# Shaping a minibinder for a RelE/ParE family toxin

The target is a type II toxin-antitoxin system toxin of the RelE/ParE family, from Clostridia.

Target sequence: MRRKIRFRRTHTYNEELLNIREFNRELAEQIEEKREYFERCLTNPPYLPSPGLNMETLEGKITRPDWLRGYPKLYSFRVNKYARVIFWWAEDGTCEYLFPFAKHYRRS

The site is mostly loops, including M1 to I5, P45 to P49, and the region around T57 and K73. Strand residues Y75 and W89 and helix residue L42 also contribute. A 70-residue minibinder meets this surface with its first and third helices.

Starting binder: QLPASEIIERLESKASSIVTDKSLSPKERKKKFKKLMKEIRKSMKYMDDKDRNQLEFLLPLVKIYAALAQ

The predicted pose of the binder on its target:
Amino acid sequence: MRRKIRFRRTHTYNEELLNIREFNRELAEQIEEKREYFERCLTNPPYLPSPGLNMETLEGKITRPDWLRGYPKLYSFRVNKYARVIFWWAEDGTCEYLFPFAKHYRRS
Amino acid sequence: QLPASEIIERLESKASSIVTDKSLSPKERKKKFKKLMKEIRKSMKYMDDKDRNQLEFLLPLVKIYAALAQ
């Protein structure tokens, strides 16, 4: 039997999503809607991210905090023009969501 | 002399075709994924950074599909 890709939200992802929801419920909903859409793309024909997800690697594109230094390669998909979701592929093949990233939701 | 965007589209289409082809045995599917991974790596050598970046997300996806086909 063929297994589908597994997906997992990390503790950090859930915490950051709750923080965003407190300040911008609509953005938090858009993040989760796009994450679910991303999962549908990878688990249904044609089994590829759609071009609108604007998949990117993040090598050199963000300053990594110390807790991210152990991850070999990070990827993102676009939620909207201000926000992306950061994820990686864990060693067991699981797609693991690390945190949402939003340019304008932080005041500092 | 195909443009990079056409090469990428063909590689993506091959990946989707291998995943969806119900006539393939698990062994045949794994073999086709291994061959496709070699094609992707070869194509990446001849691409600029923008085009290579698109294939960098496809390659791990194909590796995962190959593992799931066992």

Every structure and binding outcome here is a computer prediction, not a measurement. Each trial makes a mutation in the working design, the best binder so far, and is compared with it.

## The faces of helices 1 and 3

Trial 1. Binder I64, on helix 3, rests against target I5 and W89. What does the more polar I64T do?

Result: It is predicted to be tolerated, and the working design stays. Threonine keeps W89 but loses I5, suggesting that this I5 contact is dispensable.

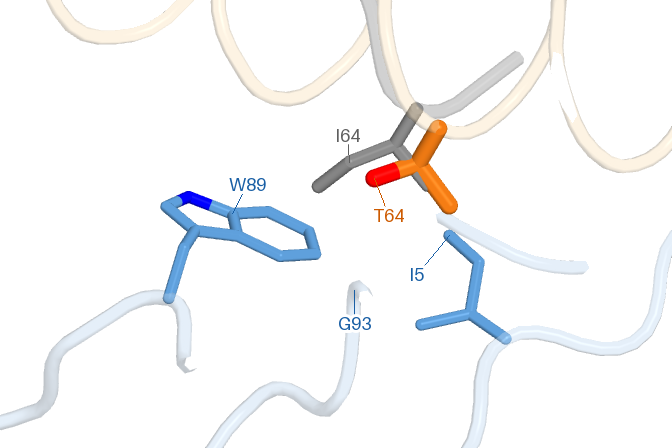
I64T beside target I5, W89 and G93, with the old side chain gray, the new one orange and target residues blue. Only one of the repeated predictions is pictured each time, with dashes for its possible hydrogen bonds; the text goes by what most predictions agree on, which may be fewer bonds.

Trial 2. On helix 1, binder S16 touches target P46 and hydrogen-bonds to its backbone. How does S16T fare?

Result: Predicted binding is essentially unchanged, so serine stays. Threonine also carries a hydroxyl and preserves both interactions, with no evident benefit from its extra methyl.

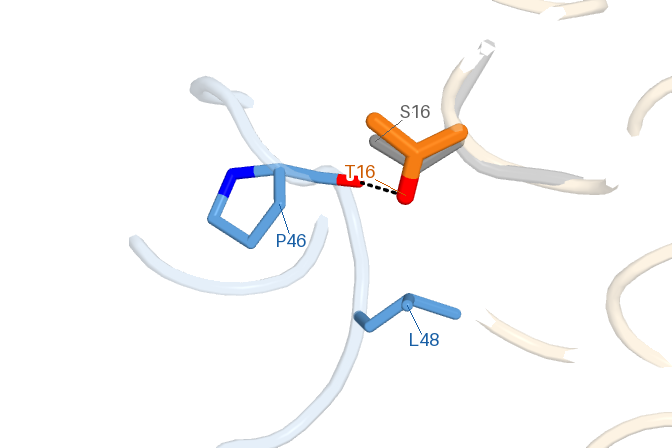
S16T with target P46 and L48.

Trial 3. What happens when binder I64, against target I5 and W89, becomes its isomer through I64L?

Result: The variant is a poorer predicted binder, with no reliable placement on the target. Isoleucine and threonine both branch at the beta carbon, while leucine branches farther out, so shape may matter more here than hydrophobicity.

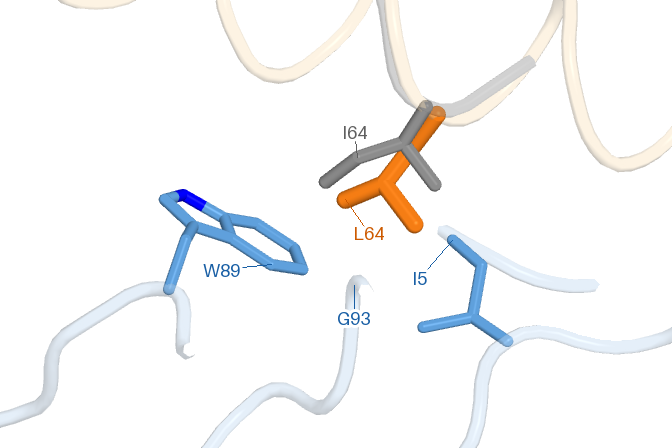
I64L with target I5, W89 and G93.

Trial 4. Binder E56, on helix 3, touches target T57 and forms a salt bridge with target K73. What follows from E56Q?

Result: The mutation is predicted to diminish binding, and the pose becomes uncertain. Glutamine is similar in size but neutral, which points to the lost charge pairing.

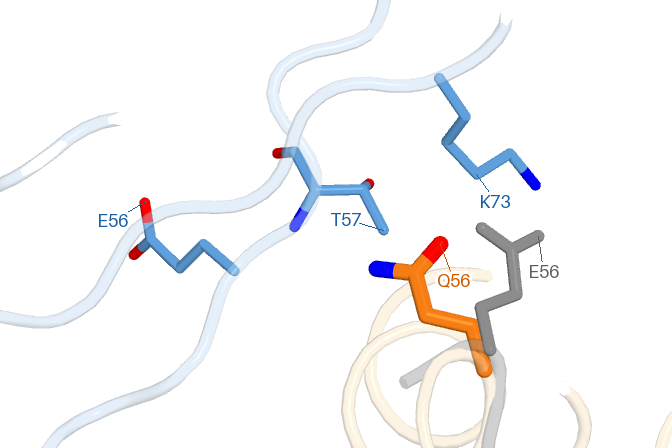
E56Q laid onto the earlier design's pose, with target E56, T57 and K73.

Trial 5. Near the end of helix 3, binder L68 lies along target R3, K4 and I5. How does L68E suit this basic stretch?

Result: It is predicted to be damaging, leaving no dependable pose. Leucine probably covers I5 and the nonpolar parts of its neighbors, a job glutamate does poorly despite the nearby positive charges.

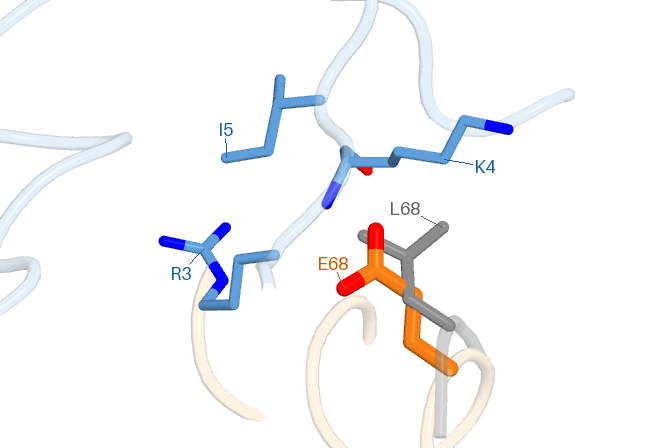
L68E with target R3, K4 and I5.

Trial 6. What does the hydrophobic E56L do in place of the binder glutamate that contacts target T57 and K73?

Result: This is a poorer predicted binder, again without a trustworthy pose. Polar and nonpolar neutral replacements both fall short, strengthening the case for the salt bridge.

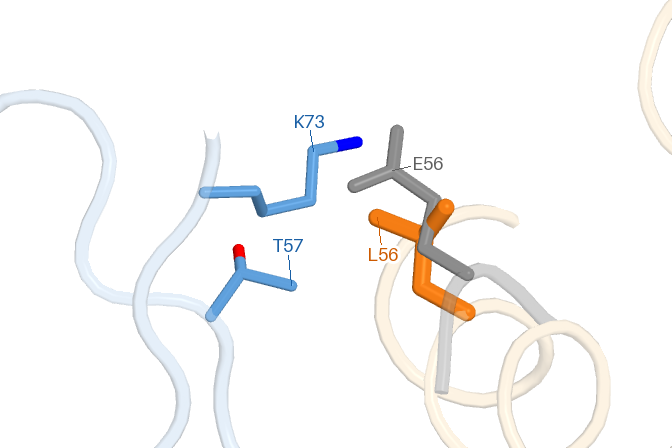
E56L laid onto the earlier design's pose, with target T57 and K73.

## Around target Y47 and W89

Trial 7. Binder V19, on helix 1, leans on target Y47. What comes of trimming it with V19A?

Result: The change is predicted to boost binding, and it enters the working design. Alanine keeps Y47 and adds target M1, while binder T20 gains target P45 and binder F33 gains M1. The smaller side chain may let the surfaces settle closer together.

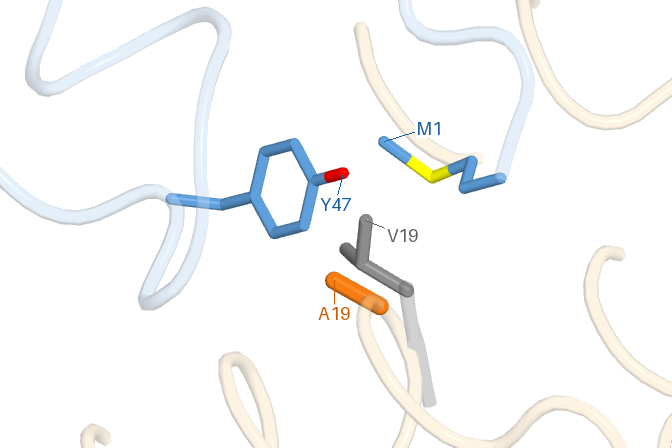
V19A with target M1 and Y47.

Trial 8. Binder Y65, on helix 3, contacts target M1, I5 and Y47, and hydrogen-bonds to the backbone of L42 and Y47. How does the larger ring of Y65W fare?

Result: Y65W is predicted to be damaging. Tryptophan keeps only its packing against Y47, while binder A19 loses target M1 and Y47 and binder T20 loses target P45. The indole cannot copy tyrosine's hydroxyl, and its bulk may displace helix 1.

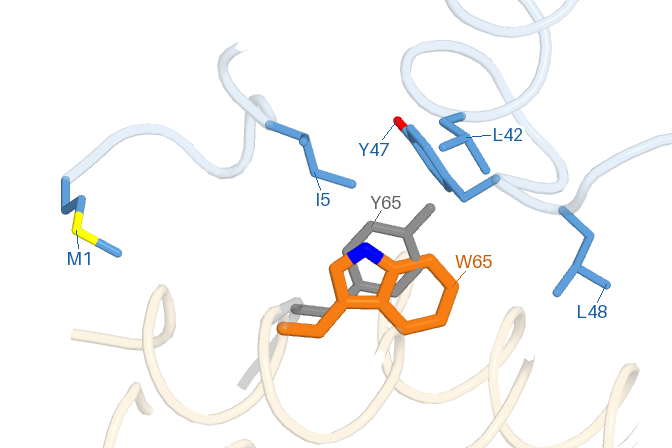
Y65W with target M1, I5, L42, Y47 and L48.

Trial 9. Binder A19 touches target M1 and Y47. What does an aromatic ring do here, in A19F?

Result: It is predicted to diminish binding. Phenylalanine keeps Y47 but not M1. Binder E56 picks up target T57, but binder T20 loses P45 and binder Y65 loses its hydrogen bond to Y47. Bulk here seems to disturb the surrounding fit.

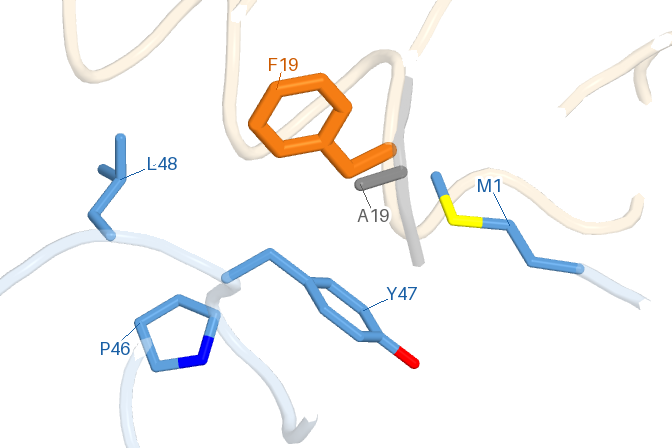
A19F with target M1, P46, Y47 and L48.

Trial 10. Binder P60, within helix 3, sits against target W89. What is the effect of P60Y?

Result: The variant is a far poorer predicted binder and cannot be placed with confidence. Tyrosine is probably too large for the space that proline's compact ring occupies.

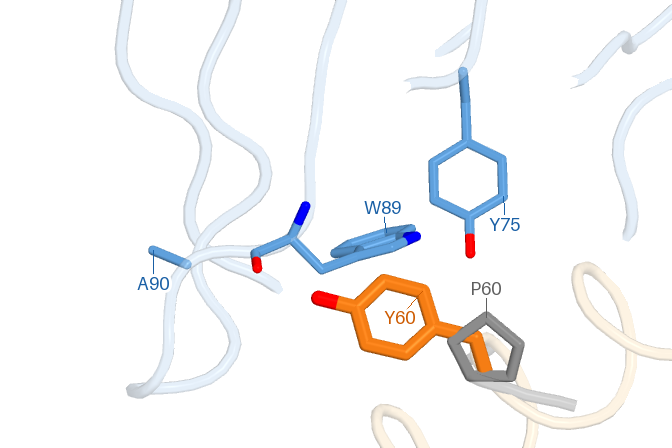
P60Y laid onto the earlier design's pose, with target Y75, W89 and A90.

Trial 11. Binder I64 now contacts target I5, W89 and G93. How does the shorter I64V compare?

Result: It is predicted to be tolerated, and isoleucine stays. Valine holds I5 and W89 but gives up G93. Like threonine, it is beta-branched, supporting the idea that this shape suits the position.

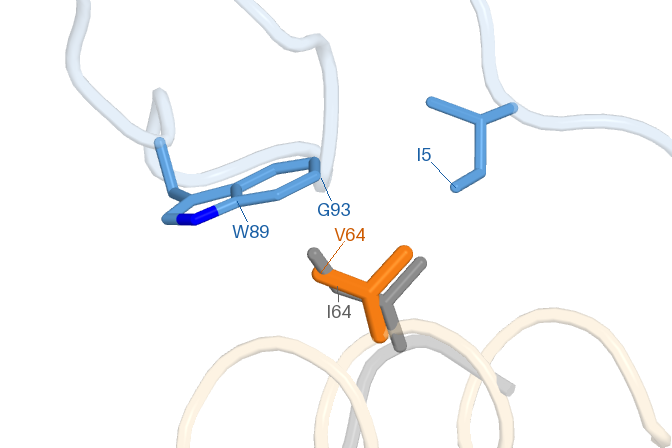
I64V with target I5, W89 and G93.

Trial 12. Binder S16 hydrogen-bonds to the backbone of target P46 and touches P46 and L48. What about the longer polar side chain of S16Q?

Result: Predicted binding falls sharply, and no convincing pose emerges. Serine and threonine hold a hydroxyl close to the helix, whereas glutamine likely overshoots the backbone partner and crowds the loop.

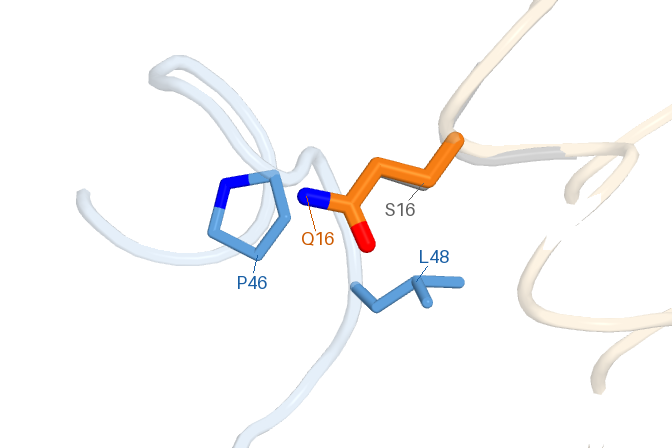
S16Q laid onto the earlier design's pose, with target P46 and L48.

## Along helix 3 to the binder's tail

Trial 13. Binder F57 nestles against target P49, M55, Y75 and F87. What happens with the aliphatic F57I?

Result: This is a far better predicted binder, and it joins V19A in the working design. Isoleucine keeps M55 and Y75, adds target E56, and drops P49 and F87. Binder E56 also comes near the like-charged target E59. These contacts do not explain the gain, though a smaller side chain may seat the helix more easily.

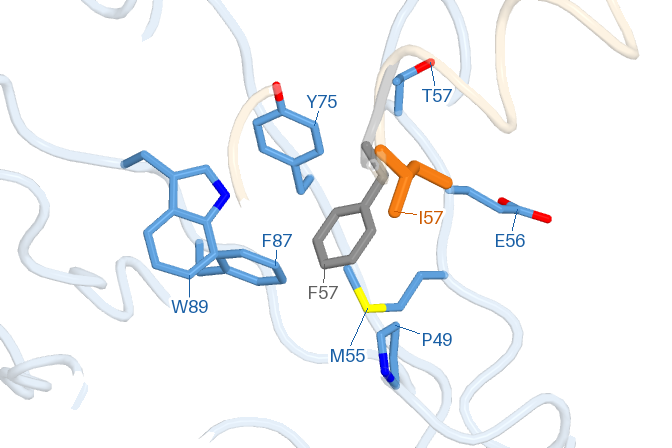
F57I with target P49, M55, E56, T57, Y75, F87 and W89.

Trial 14. Binder Y65 still touches target M1, I5 and Y47 and hydrogen-bonds to the L42 and Y47 backbone. How does Y65W behave with I57 in place?

Result: Once more it is predicted to diminish binding. Tryptophan contacts I5, L42 and Y47 this time, but lacks M1 and the hydrogen bonds. Losing those bonds is common to both trials and is a likely cause.

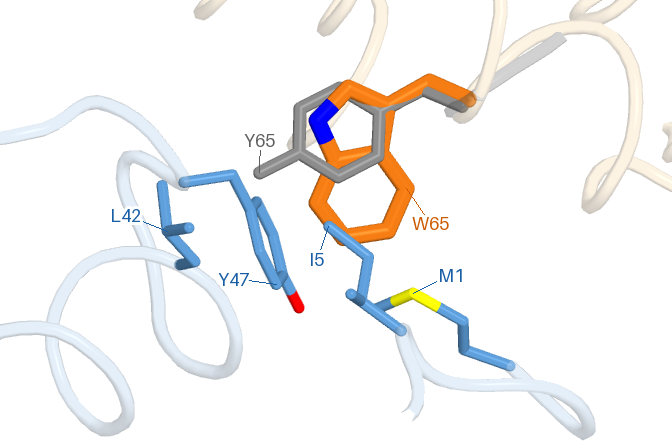
Y65W with target M1, I5, L42 and Y47.

Trial 15. Binder P60 now meets target Y75 and W89. What does removing its side chain with P60G do?

Result: The mutation is predicted to be damaging. Glycine only grazes Y75, and binder L68 loses target K4. With tyrosine also unfavorable, the position seems to need enough bulk to meet the target's rings without crowding them.

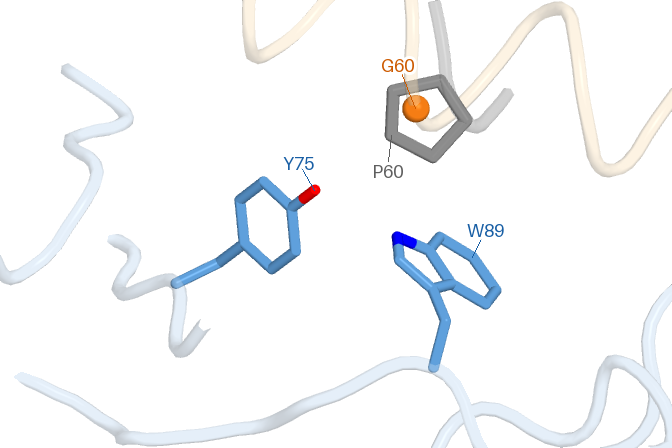
P60G with target Y75 and W89.

Trial 16. The binder's terminal residue, Q70, rests on target R3. How does the acidic Q70E fare?

Result: Predicted binding holds level, so glutamine stays. Glutamate merely brushes R3, perhaps because a mobile, exposed chain end gains little from charge pairing.

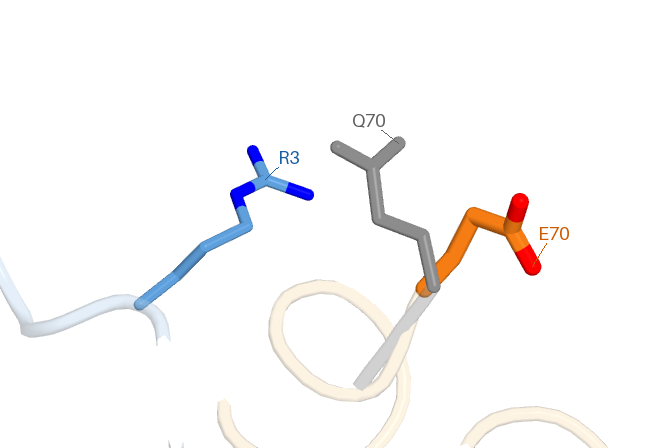
Q70E with target R3.

Trial 17. Binder N53, on helix 3, makes only glancing contact with target T57. What changes with N53T?

Result: It is predicted to be tolerated, and the working design keeps asparagine. Threonine is just as lightly engaged with T57, as suits a position on the rim.

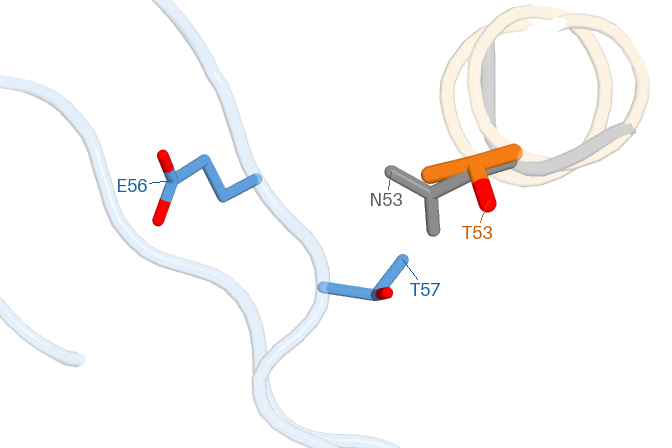
N53T with target E56 and T57.

Trial 18. Binder Y65 lies against target M1, I5 and Y47, hydrogen-bonded to the L42 and Y47 backbone. What does another hydrogen-bond donor do, in Y65R?

Result: Arginine makes a far poorer predicted binder, with no settled pose. It probably cannot match tyrosine's rigid ring and well-placed hydroxyl, and it brings charge into a largely nonpolar spot.

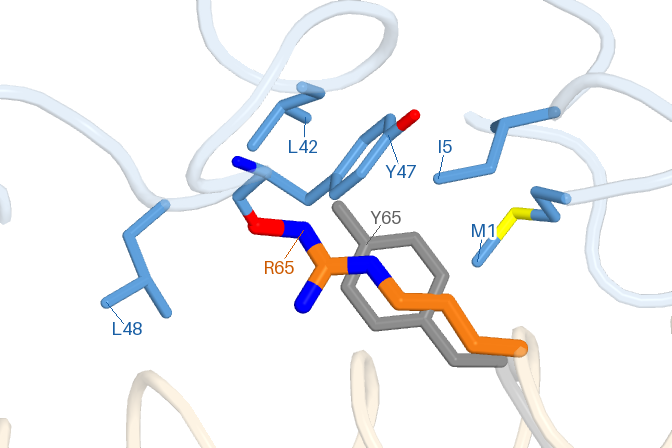
Y65R with target M1, I5, L42, Y47 and L48.

## What this target wants

The best design overall is V19A/F57I, a far better predicted binder than the start, with a confidently modelled interface.

Final binder: QLPASEIIERLESKASSIATDKSLSPKERKKKFKKLMKEIRKSMKYMDDKDRNQLEILLPLVKIYAALAQ

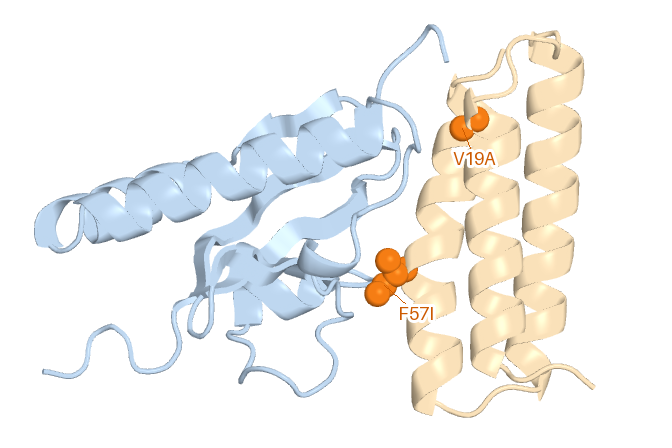
The final complex, with the target pale blue, the binder pale orange and side chains that differ from the start as orange spheres.

On helix 3, the predictions favor tyrosine at binder position 65, pairing nonpolar packing with hydrogen bonds to the target backbone, and an acid at 56 facing target K73. They prefer isoleucine to phenylalanine at 57, compact proline at 60, a beta-branched residue at 64 and leucine at 68. Binder L61 also contacts target L42, P49 and W89, though it is never varied.

On helix 1, they favor a short hydroxyl side chain at 16 for the target P46 backbone, and alanine at 19 beside target Y47. Binder positions 53 and 70 accept the modest changes tried.

The predictions argue against extra bulk at binder positions 16, 19 and 60, glycine at 60, leucine at 64, a neutral residue at 56, glutamate at 68, and tryptophan or arginine at 65.